Client: A lysine stands on a strand face of my target, between an aspartate and a glutamate. The target is a VCBS domain-containing protein from Achromobacter, possibly just one domain: ALAVGEKLVETFTVTTADGTSSTITVTIDGTNDDPKLSGKTDGAVAEDGATTATGKLDVTDVDASDKHTWTVSNDGKGQYGIFTVDQSGNWKFELDNASDKVQALKDGEKVTDTITVTVDDGNGGTATKTITVTITGTND

My starting binder is this nanobody: QVQLQESGGGLVQAGGSLRLSCAASGSISKFNLATWYRQAPGKQREWVATMNQGGTALYASSVEGRFTLSRDNAKNTVYLQMNSLKPEDTAVYYCNLDDIKNQYWGQGTQVTVSS

In silico complex, binder last:
């Protein structure tokens, strides 16, 4: 397999029966074998219910030996809580239930929080997914 | 099976400090997340702070700037330093360690902050 940015260039000279020569160039580009992300990208929490949402993202990579590094945007700080991801793709959202923003939610009011999860395959390839958590406000 | 034991709670006046400890019966270096929660009487359990395996700590808005989460892998212990305590910090504090397959919980330690 070619690494990202590597090229394999093969040039062939073809000569026809009348002596005419032509050149065929085949370029095999070691382009960007970005990993692919799939899995659970949504969750739900509520002030008076479950305040933690979890899920798992799965990475598919043509080079299965790649080491994968997982990160979240904004240091995991959402608008209504905190997102984390472990080094196996398990994500968690913890509702910051005492925050002013959460406490201001009306009974039955729904808002969303989001974070971008990035996986880096160590070879210049990356993939991202947005995790969306729905927060339902409730009467305390 | 890892067992967790919280300690360091007690009675303190507002403005005071406490350091909670969460001692594990085995190595904590393998856990991806270390979390403190708290539960006041009549209220649901509330997230307080989380530290990932890399040492980045995140805090609930109600404690940010006052509480500091740390870990000591050599002592298999997670700490929550609580400064500038307020009566609303009164709660039972629980430690949670999380790996790929399991979550482990302590039994809790009471923190009471008097005005």
């Amino acid at each position: 397999a070619l690494a990202v940015g590597e090229k394999l260039v093969e040039t062939f000279t073809v000569t026809t029966a009348d002596g005419t020569s032509s050149t065929i160039t085949v370029t095999i580009d070691g382009t960007n074998d970005d990993p692919k992300l799939s899995g659970k990208t949504d969750g739900a929490v509520a002030e008076d219910g479950a305040t933690t949402a979890t899920g798992k993202l799965d990475v598919t990579d043509v080079d299965a030996s790649d080491k994968h590094t997982w990160t979240v945007s904004n240091d995991g700080k959402g608008q209504y809580g905190i997102f984390t991801v472990d080094q196996s793709g398990n994500w968690k959202f913890e509702l910051d239930n005492a925050s002013d923003k959460v406490q201001a939610l009306k009974d039955g009011e729904k808002v969303t929080d989001t974070i971008t999860v990035t996986v880096d395959d160590g070879n210049g390839g990356t993939a991202t997914k947005t995790i969306t958590v729905t927060i339902t406000g409730t009467n305390d | 099976q890892v067992q967790l034991q919280e300690s360091g709670g007690g009675l303190v006046q507002a403005g005071g400090s406490l350091r909670l400890s969460c001692a594990a019966s085995g190595s904590i270096s393998k856990f991806n997340l270390a979390t403190w929660y708290r539960q006041a009487p009549g209220k649901q359990r509330e997230w307080v702070a989380t530290m990932n395996q890399g040492g980045t700590a995140l805090y609930a808005s109600s404690v940010e700037g006052r509480f500091t989460l740390s870990r000591d892998n050599a002592k298999n212990t997670v700490y929550l330093q609580m400064n500038s305590l307020k009566p609303e910090d009164t709660a039972v504090y629980y430690c949670n360690l999380d790996d790929i397959k399991n979550q482990y919980w302590g039994q809790g330690t009471q923190v009471t902050v008097s005005s």

How do they meet?

Consultant: Every structure and outcome here is a computed prediction, untested by experiment. Numbering runs sequentially along each chain, without an antibody scheme. Your lysine, Lys92, forms a salt bridge with binder Asp98 in CDR3, while target Asp86 and Glu94 hydrogen-bond to binder Asn32 and Tyr37. Binder Leu33 in CDR1 rests on target Thr84, and binder Leu58 in CDR2 joins framework Trp47 against target Ile82.

Client: Should I expect L33S, L58E and D98L together to leave binding intact, or change it?

Consultant: Change it, much for the worse, with no reliable pose predicted. The mutations replace both packing leucines with polar residues and remove the charge paired with target Lys92. Any of these could be responsible.

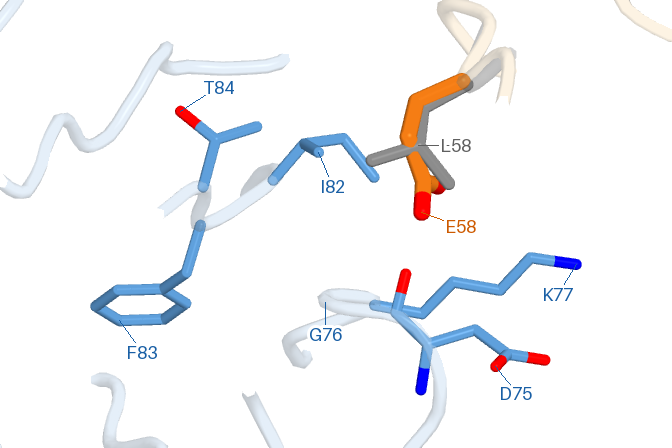
L58E is overlaid on the starting pose near target Lys77 and Ile82, with the old side chain gray, the new orange and target residues blue. The close-ups each come from a single predicted structure, whose polar contacts are dashed; the discussion ignores those that don't recur across predictions.

Client: Does the D98W variant bind more tightly than the starting design?

Consultant: Yes, it is predicted to bind more tightly, and it becomes the incumbent, the best design so far and the base for further mutations. The salt bridge goes, but tryptophan lies against target Asp86, Asn90, Trp91 and Lys92. Binder Tyr37 gains a hydrogen bond to that lysine, and binder Asn32 reaches target Gln87. Broad packing apparently outweighs the charge pair.

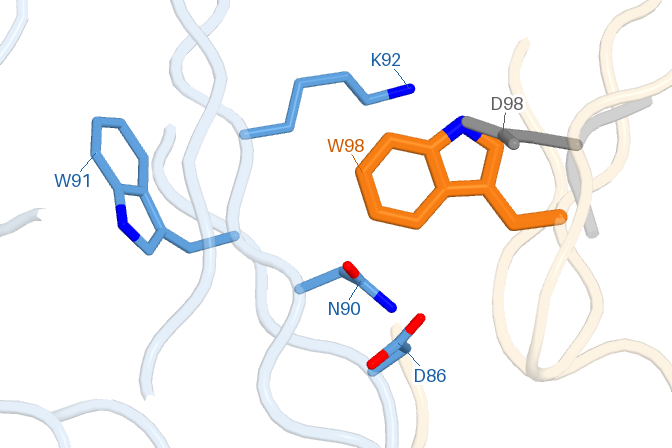
D98W is shown with target Asp86, Asn90, Trp91 and Lys92.

Client: Does L58R represent an improvement?

Consultant: No, a large predicted regression. Leucine offers target Ile82 a hydrophobic partner, and a long, charged arginine may substitute poorly in this background, though there is no dependable pose to confirm that.

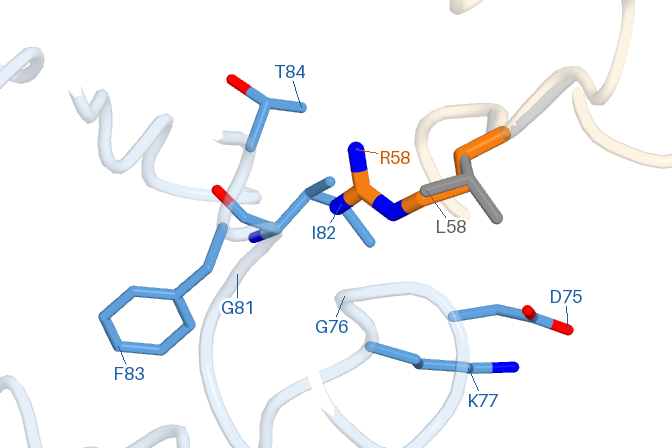
L58R is overlaid on the incumbent's pose near target Asp75, Lys77 and Ile82.

Client: Would L33K tighten or loosen the grip?

Consultant: Loosen it sharply, by prediction, leaving the binder's placement uncertain. Lysine replaces the leucine against target Thr84 and may bring positive charge too near target Lys92.

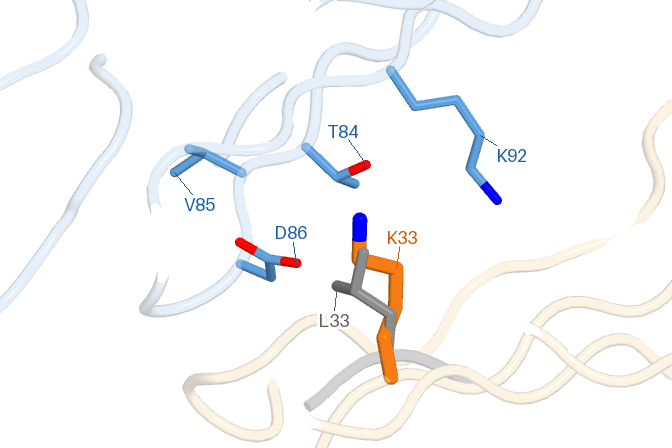
L33K is overlaid on the incumbent's pose near target Thr84 and Lys92.

Client: Should I expect N96R, in CDR3, to change binding?

Consultant: Yes, expect a large change for the worse. The asparagine only grazes target Lys92. No trustworthy pose emerges with arginine, so crowding and repulsion by that lysine are only plausible explanations.

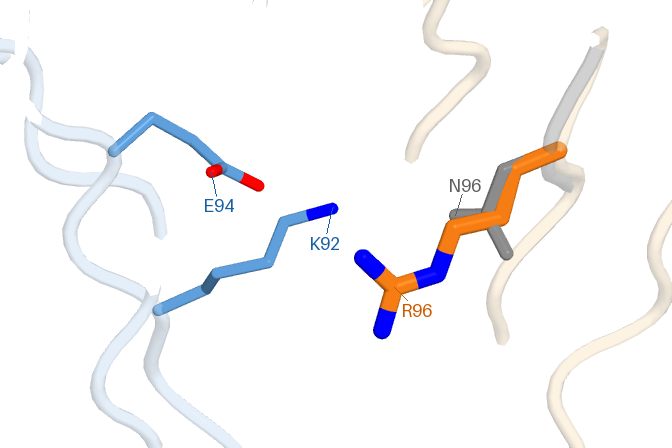
N96R is overlaid on the incumbent's pose near target Lys92 and Glu94.

Client: Does Q53R, in CDR2, bind more tightly than the incumbent?

Consultant: No, predicted binding is far weaker. Glutamine hydrogen-bonds to target Gln87 and the backbone of target Trp70. Arginine may fail to reproduce that geometry, but its own contacts are uncertain.

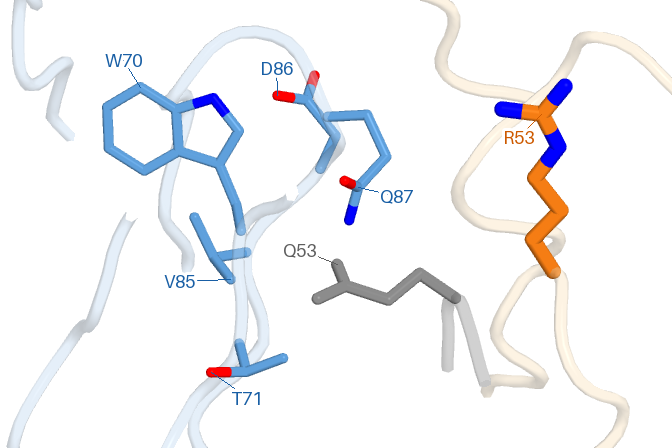
Q53R is shown with target Trp70, Asp86 and Gln87.

Client: Is Q53S with W98M an improvement?

Consultant: No, a steep computed regression, without a convincing pose. Serine is probably too short for the glutamine's hydrogen bonds, and methionine lacks the flat ring that meets target Asn90 and Lys92. Their effects cannot be separated.

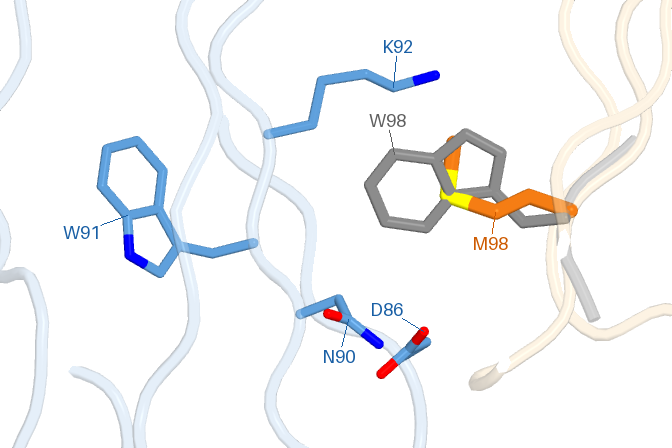
W98M is overlaid on the incumbent's pose near target Asn90, Trp91 and Lys92.

Client: Would L58M with W98V tighten or loosen the hold?

Consultant: Loosen it greatly, according to the prediction, which cannot place the binder securely. Both positions stay hydrophobic, so shape may matter: valine covers far less surface than tryptophan, and methionine gives target Ile82 a more flexible partner.

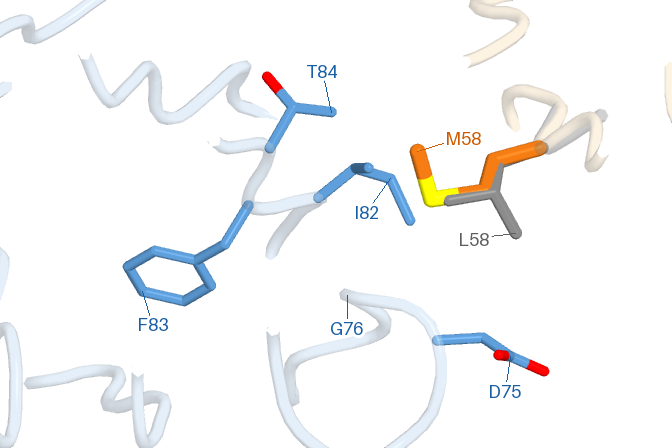
L58M is overlaid on the incumbent's pose near target Ile82 and Thr84.

Client: Would N32R with L58V leave binding intact?

Consultant: No, modelled binding changes much for the worse, and the pose is unresolved. Arginine may be too bulky where asparagine sits against target Asp86 and Gln87, while valine has less reach toward target Ile82.

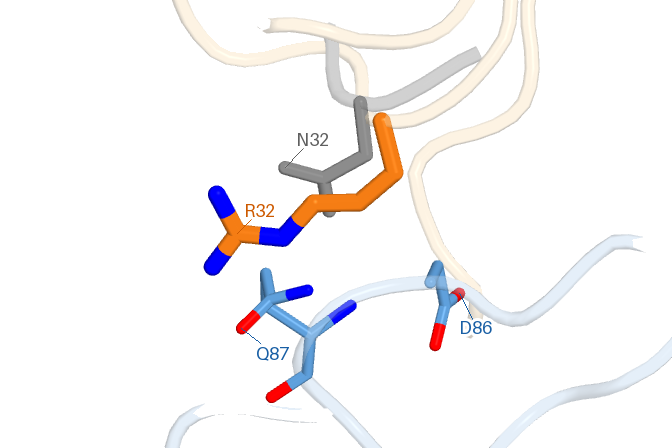
N32R is overlaid on the incumbent's pose near target Asp86 and Gln87.

Client: Does the variant combining L33F, L58R and I100E bind more tightly?

Consultant: Yes, tighter binding is predicted, and these mutations join D98W in the incumbent. Phenylalanine keeps the contact with target Thr84 and extends to Asn90, Trp91 and Lys92. Arginine still lies against target Ile82, adding a salt bridge to target Asp75 and a hydrogen bond to its backbone. In CDR3, where isoleucine merely skims the surface, glutamate meets target Lys56 and hydrogen-bonds to target Asn90.

Elsewhere, binder Asn32 and Asn52 gain hydrogen bonds to target Asp86 and the Val85 backbone, while some contacts with target Gln87, Lys92 and Asp96 disappear. Since L58R alone fares badly, its effect evidently depends on its companions, and no single mutation earns the credit.

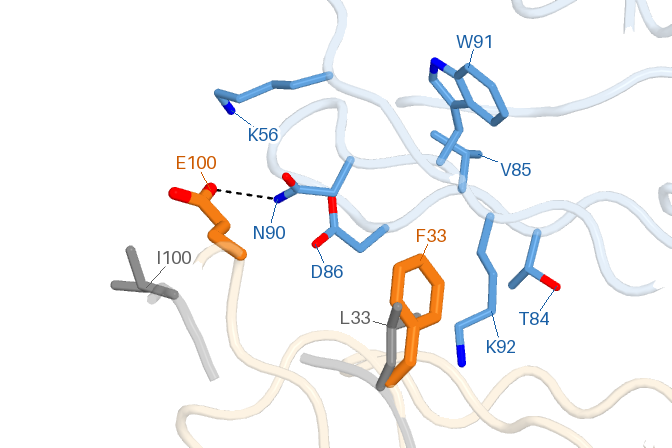
L33F and I100E are shown near target Lys56, Thr84, Asn90 and Lys92, with the old binder overlaid on the new pose.

Client: Do T50P, R58S and E100L together improve on that?

Consultant: No, they bring a large predicted regression and no reliable pose. Serine cannot keep the salt bridge to target Asp75, nor leucine the hydrogen bond to target Asn90. Binder Thr50 has only glancing contacts, but proline could distort the CDR2 backbone.

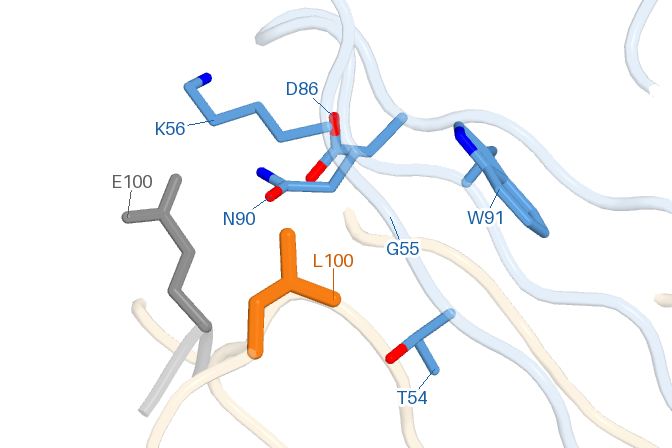
E100L is overlaid on the incumbent's pose near target Lys56 and Asn90.

Client: Would T35V with E100I tighten or loosen the grip?

Consultant: Loosen it greatly, in the prediction. Valine lacks the hydroxyl that bonds binder Thr35 to target Lys92, and isoleucine leaves target Lys56 and only brushes Asn90. The pose shifts, and binder Asn52 comes off target Thr84. The lost polar contacts may help hold the binder in register.

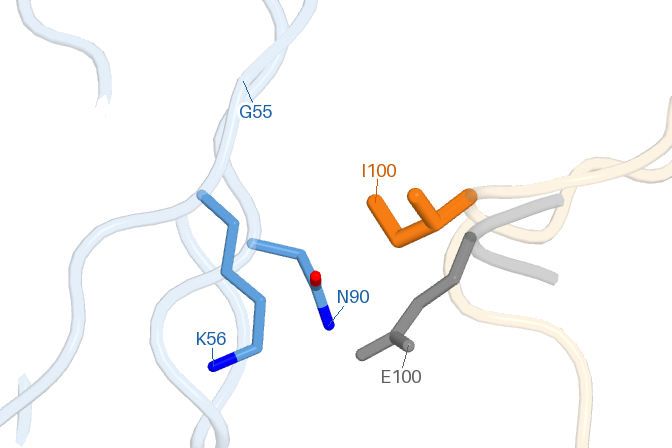
E100I is shown with target Gly55, Lys56 and Asn90.

Client: Should I expect N32Y to preserve binding or change it?

Consultant: Expect it to become far worse. The asparagine hydrogen-bonds to target Asp86, and an aromatic ring may not fit in its place, although no firm pose shows this.

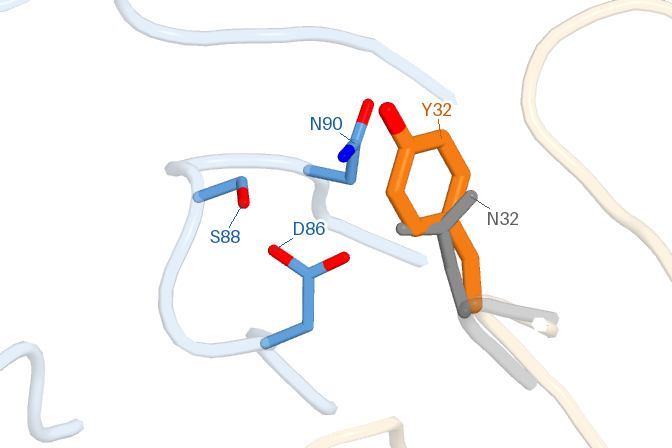
N32Y is overlaid on the incumbent's pose near target Asp86, Ser88 and Asn90.

Client: Does N32T with E100R bind more tightly?

Consultant: No, computed binding is much weaker and the placement doubtful. Branched threonine may disturb the bond to target Asp86, and arginine puts a like charge beside target Lys56. Either could contribute.

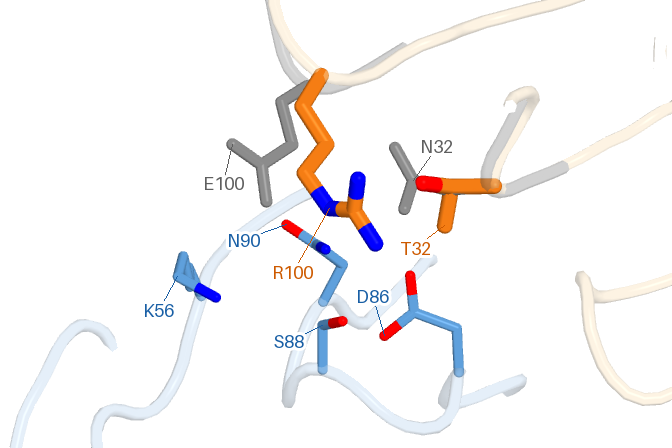
E100R and N32T are overlaid on the incumbent's pose near target Lys56, Asp86 and Asn90.

Client: Is R58V with E100A an improvement?

Consultant: No, a predicted regression, though less severe. Valine retains target Ile82 but loses Asp75, while alanine loses target Lys56 and scarcely reaches Asn90. Binder Asn52 also leaves target Thr84. Small hydrophobic side chains seem unable to replace this pair's polar contacts.

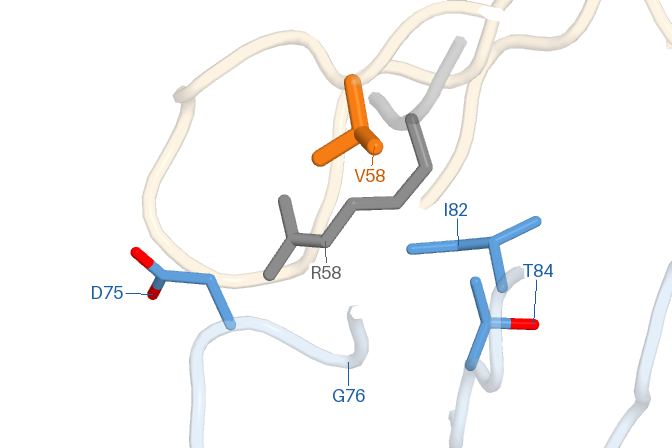
R58V is shown with target Asp75, Ile82 and Thr84.

Client: Would N52S, Q53K and E100Q tighten or loosen the hold?

Consultant: Loosen it, as modelled. Serine keeps touching target Asp86 but gives up Thr84 and the Val85 backbone bond. Binder position 53 stays marginal with either residue, and glutamine preserves the glutamate's contacts without its charge. The shorter serine or the missing charge could explain the decline.

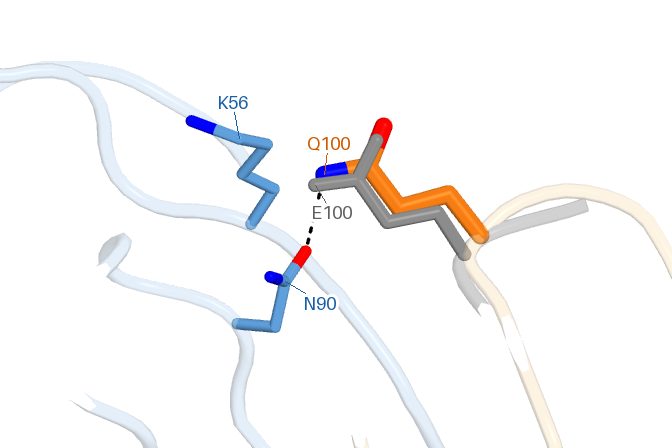
E100Q is shown with target Lys56 and Asn90.

Client: Should N32D, N52E and Y59K leave binding intact, or change it?

Consultant: Change it, with a large predicted loss. The new aspartate hydrogen-bonds to target Asn90, but its charge sits close to target Asp86. The new glutamate presses on that same acid and loses the backbone bond to target Val85, so repulsion is a likely cause. Binder Glu100 also loses its bond to target Asn90, while binder position 59 hardly engages target Ile82 either way.

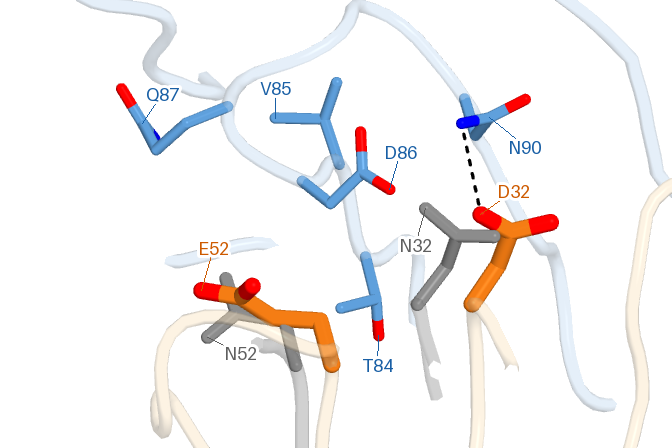
N52E and N32D are shown with target Thr84, Val85, Asp86 and Asn90.

Client: Does K30D with N32S bind more tightly than the incumbent?

Consultant: Yes, it is predicted to, and both mutations are kept. Serine preserves the hydrogen bond to target Asp86, adds another to target Asn90 and nestles against both, while binder Glu100 lets go of that asparagine. Binder position 30 makes no lasting contact before or after. The contacts point toward the serine, but the charge reversal could also contribute.

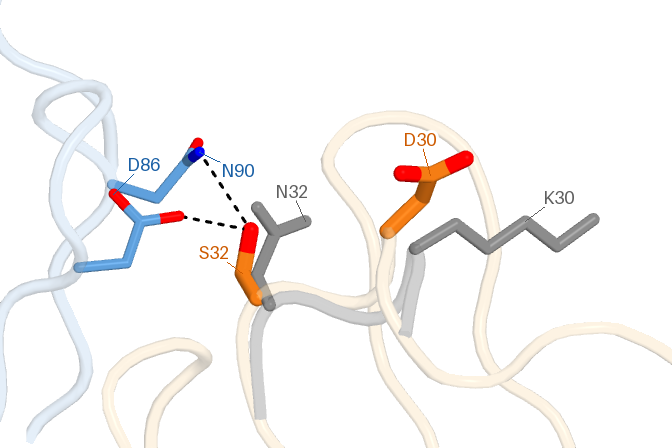
N32S and K30D are shown with target Asp86 and Asn90.

Client: Which design is best overall?

Consultant: This incumbent, carrying K30D, N32S, L33F, L58R, D98W and I100E. It has a confidently modelled interface and is predicted to bind far better than the start: QVQLQESGGGLVQAGGSLRLSCAASGSISDFSFATWYRQAPGKQREWVATMNQGGTARYASSVEGRFTLSRDNAKNTVYLQMNSLKPEDTAVYYCNLWDEKNQYWGQGTQVTVSS

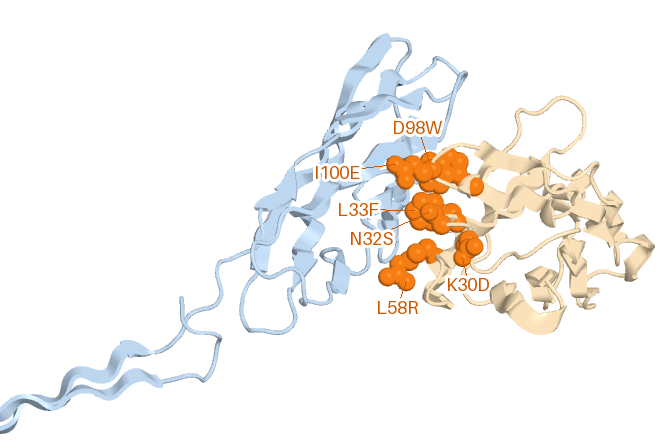
The whole complex is shown with the target pale blue, the binder pale orange and side chains that differ from the start as orange spheres.

Client: What does this target want from a binder?

Consultant: The predictions favor aromatics at binder positions 33 and 98. In the final complex, the phenylalanine spans the target's strands from Thr84 to Lys92, and the tryptophan now rests on target Thr54 and Asn90. Around them, compact, neutral hydrogen bonders are preferred: binder Ser32 for target Asp86 and Asn90, binder Thr35 for target Lys92, and binder Asn52 for the target's Val85 backbone.

Farther out, they favor binder Arg58 by target Asp75 and Ile82, and binder Glu100 by target Lys56, both gained together with binder Phe33. The framework's Tyr37, Gln44, Trp47, Ser61 and Glu64 also make contact, though no variant tests them.

The predictions argue against bulk at binder position 32, acids crowding target Asp86, positive charges near target Lys92, and smaller replacements for binder Trp98. Several of these lessons rest on combined mutations, so each side chain is best judged alongside its neighbors.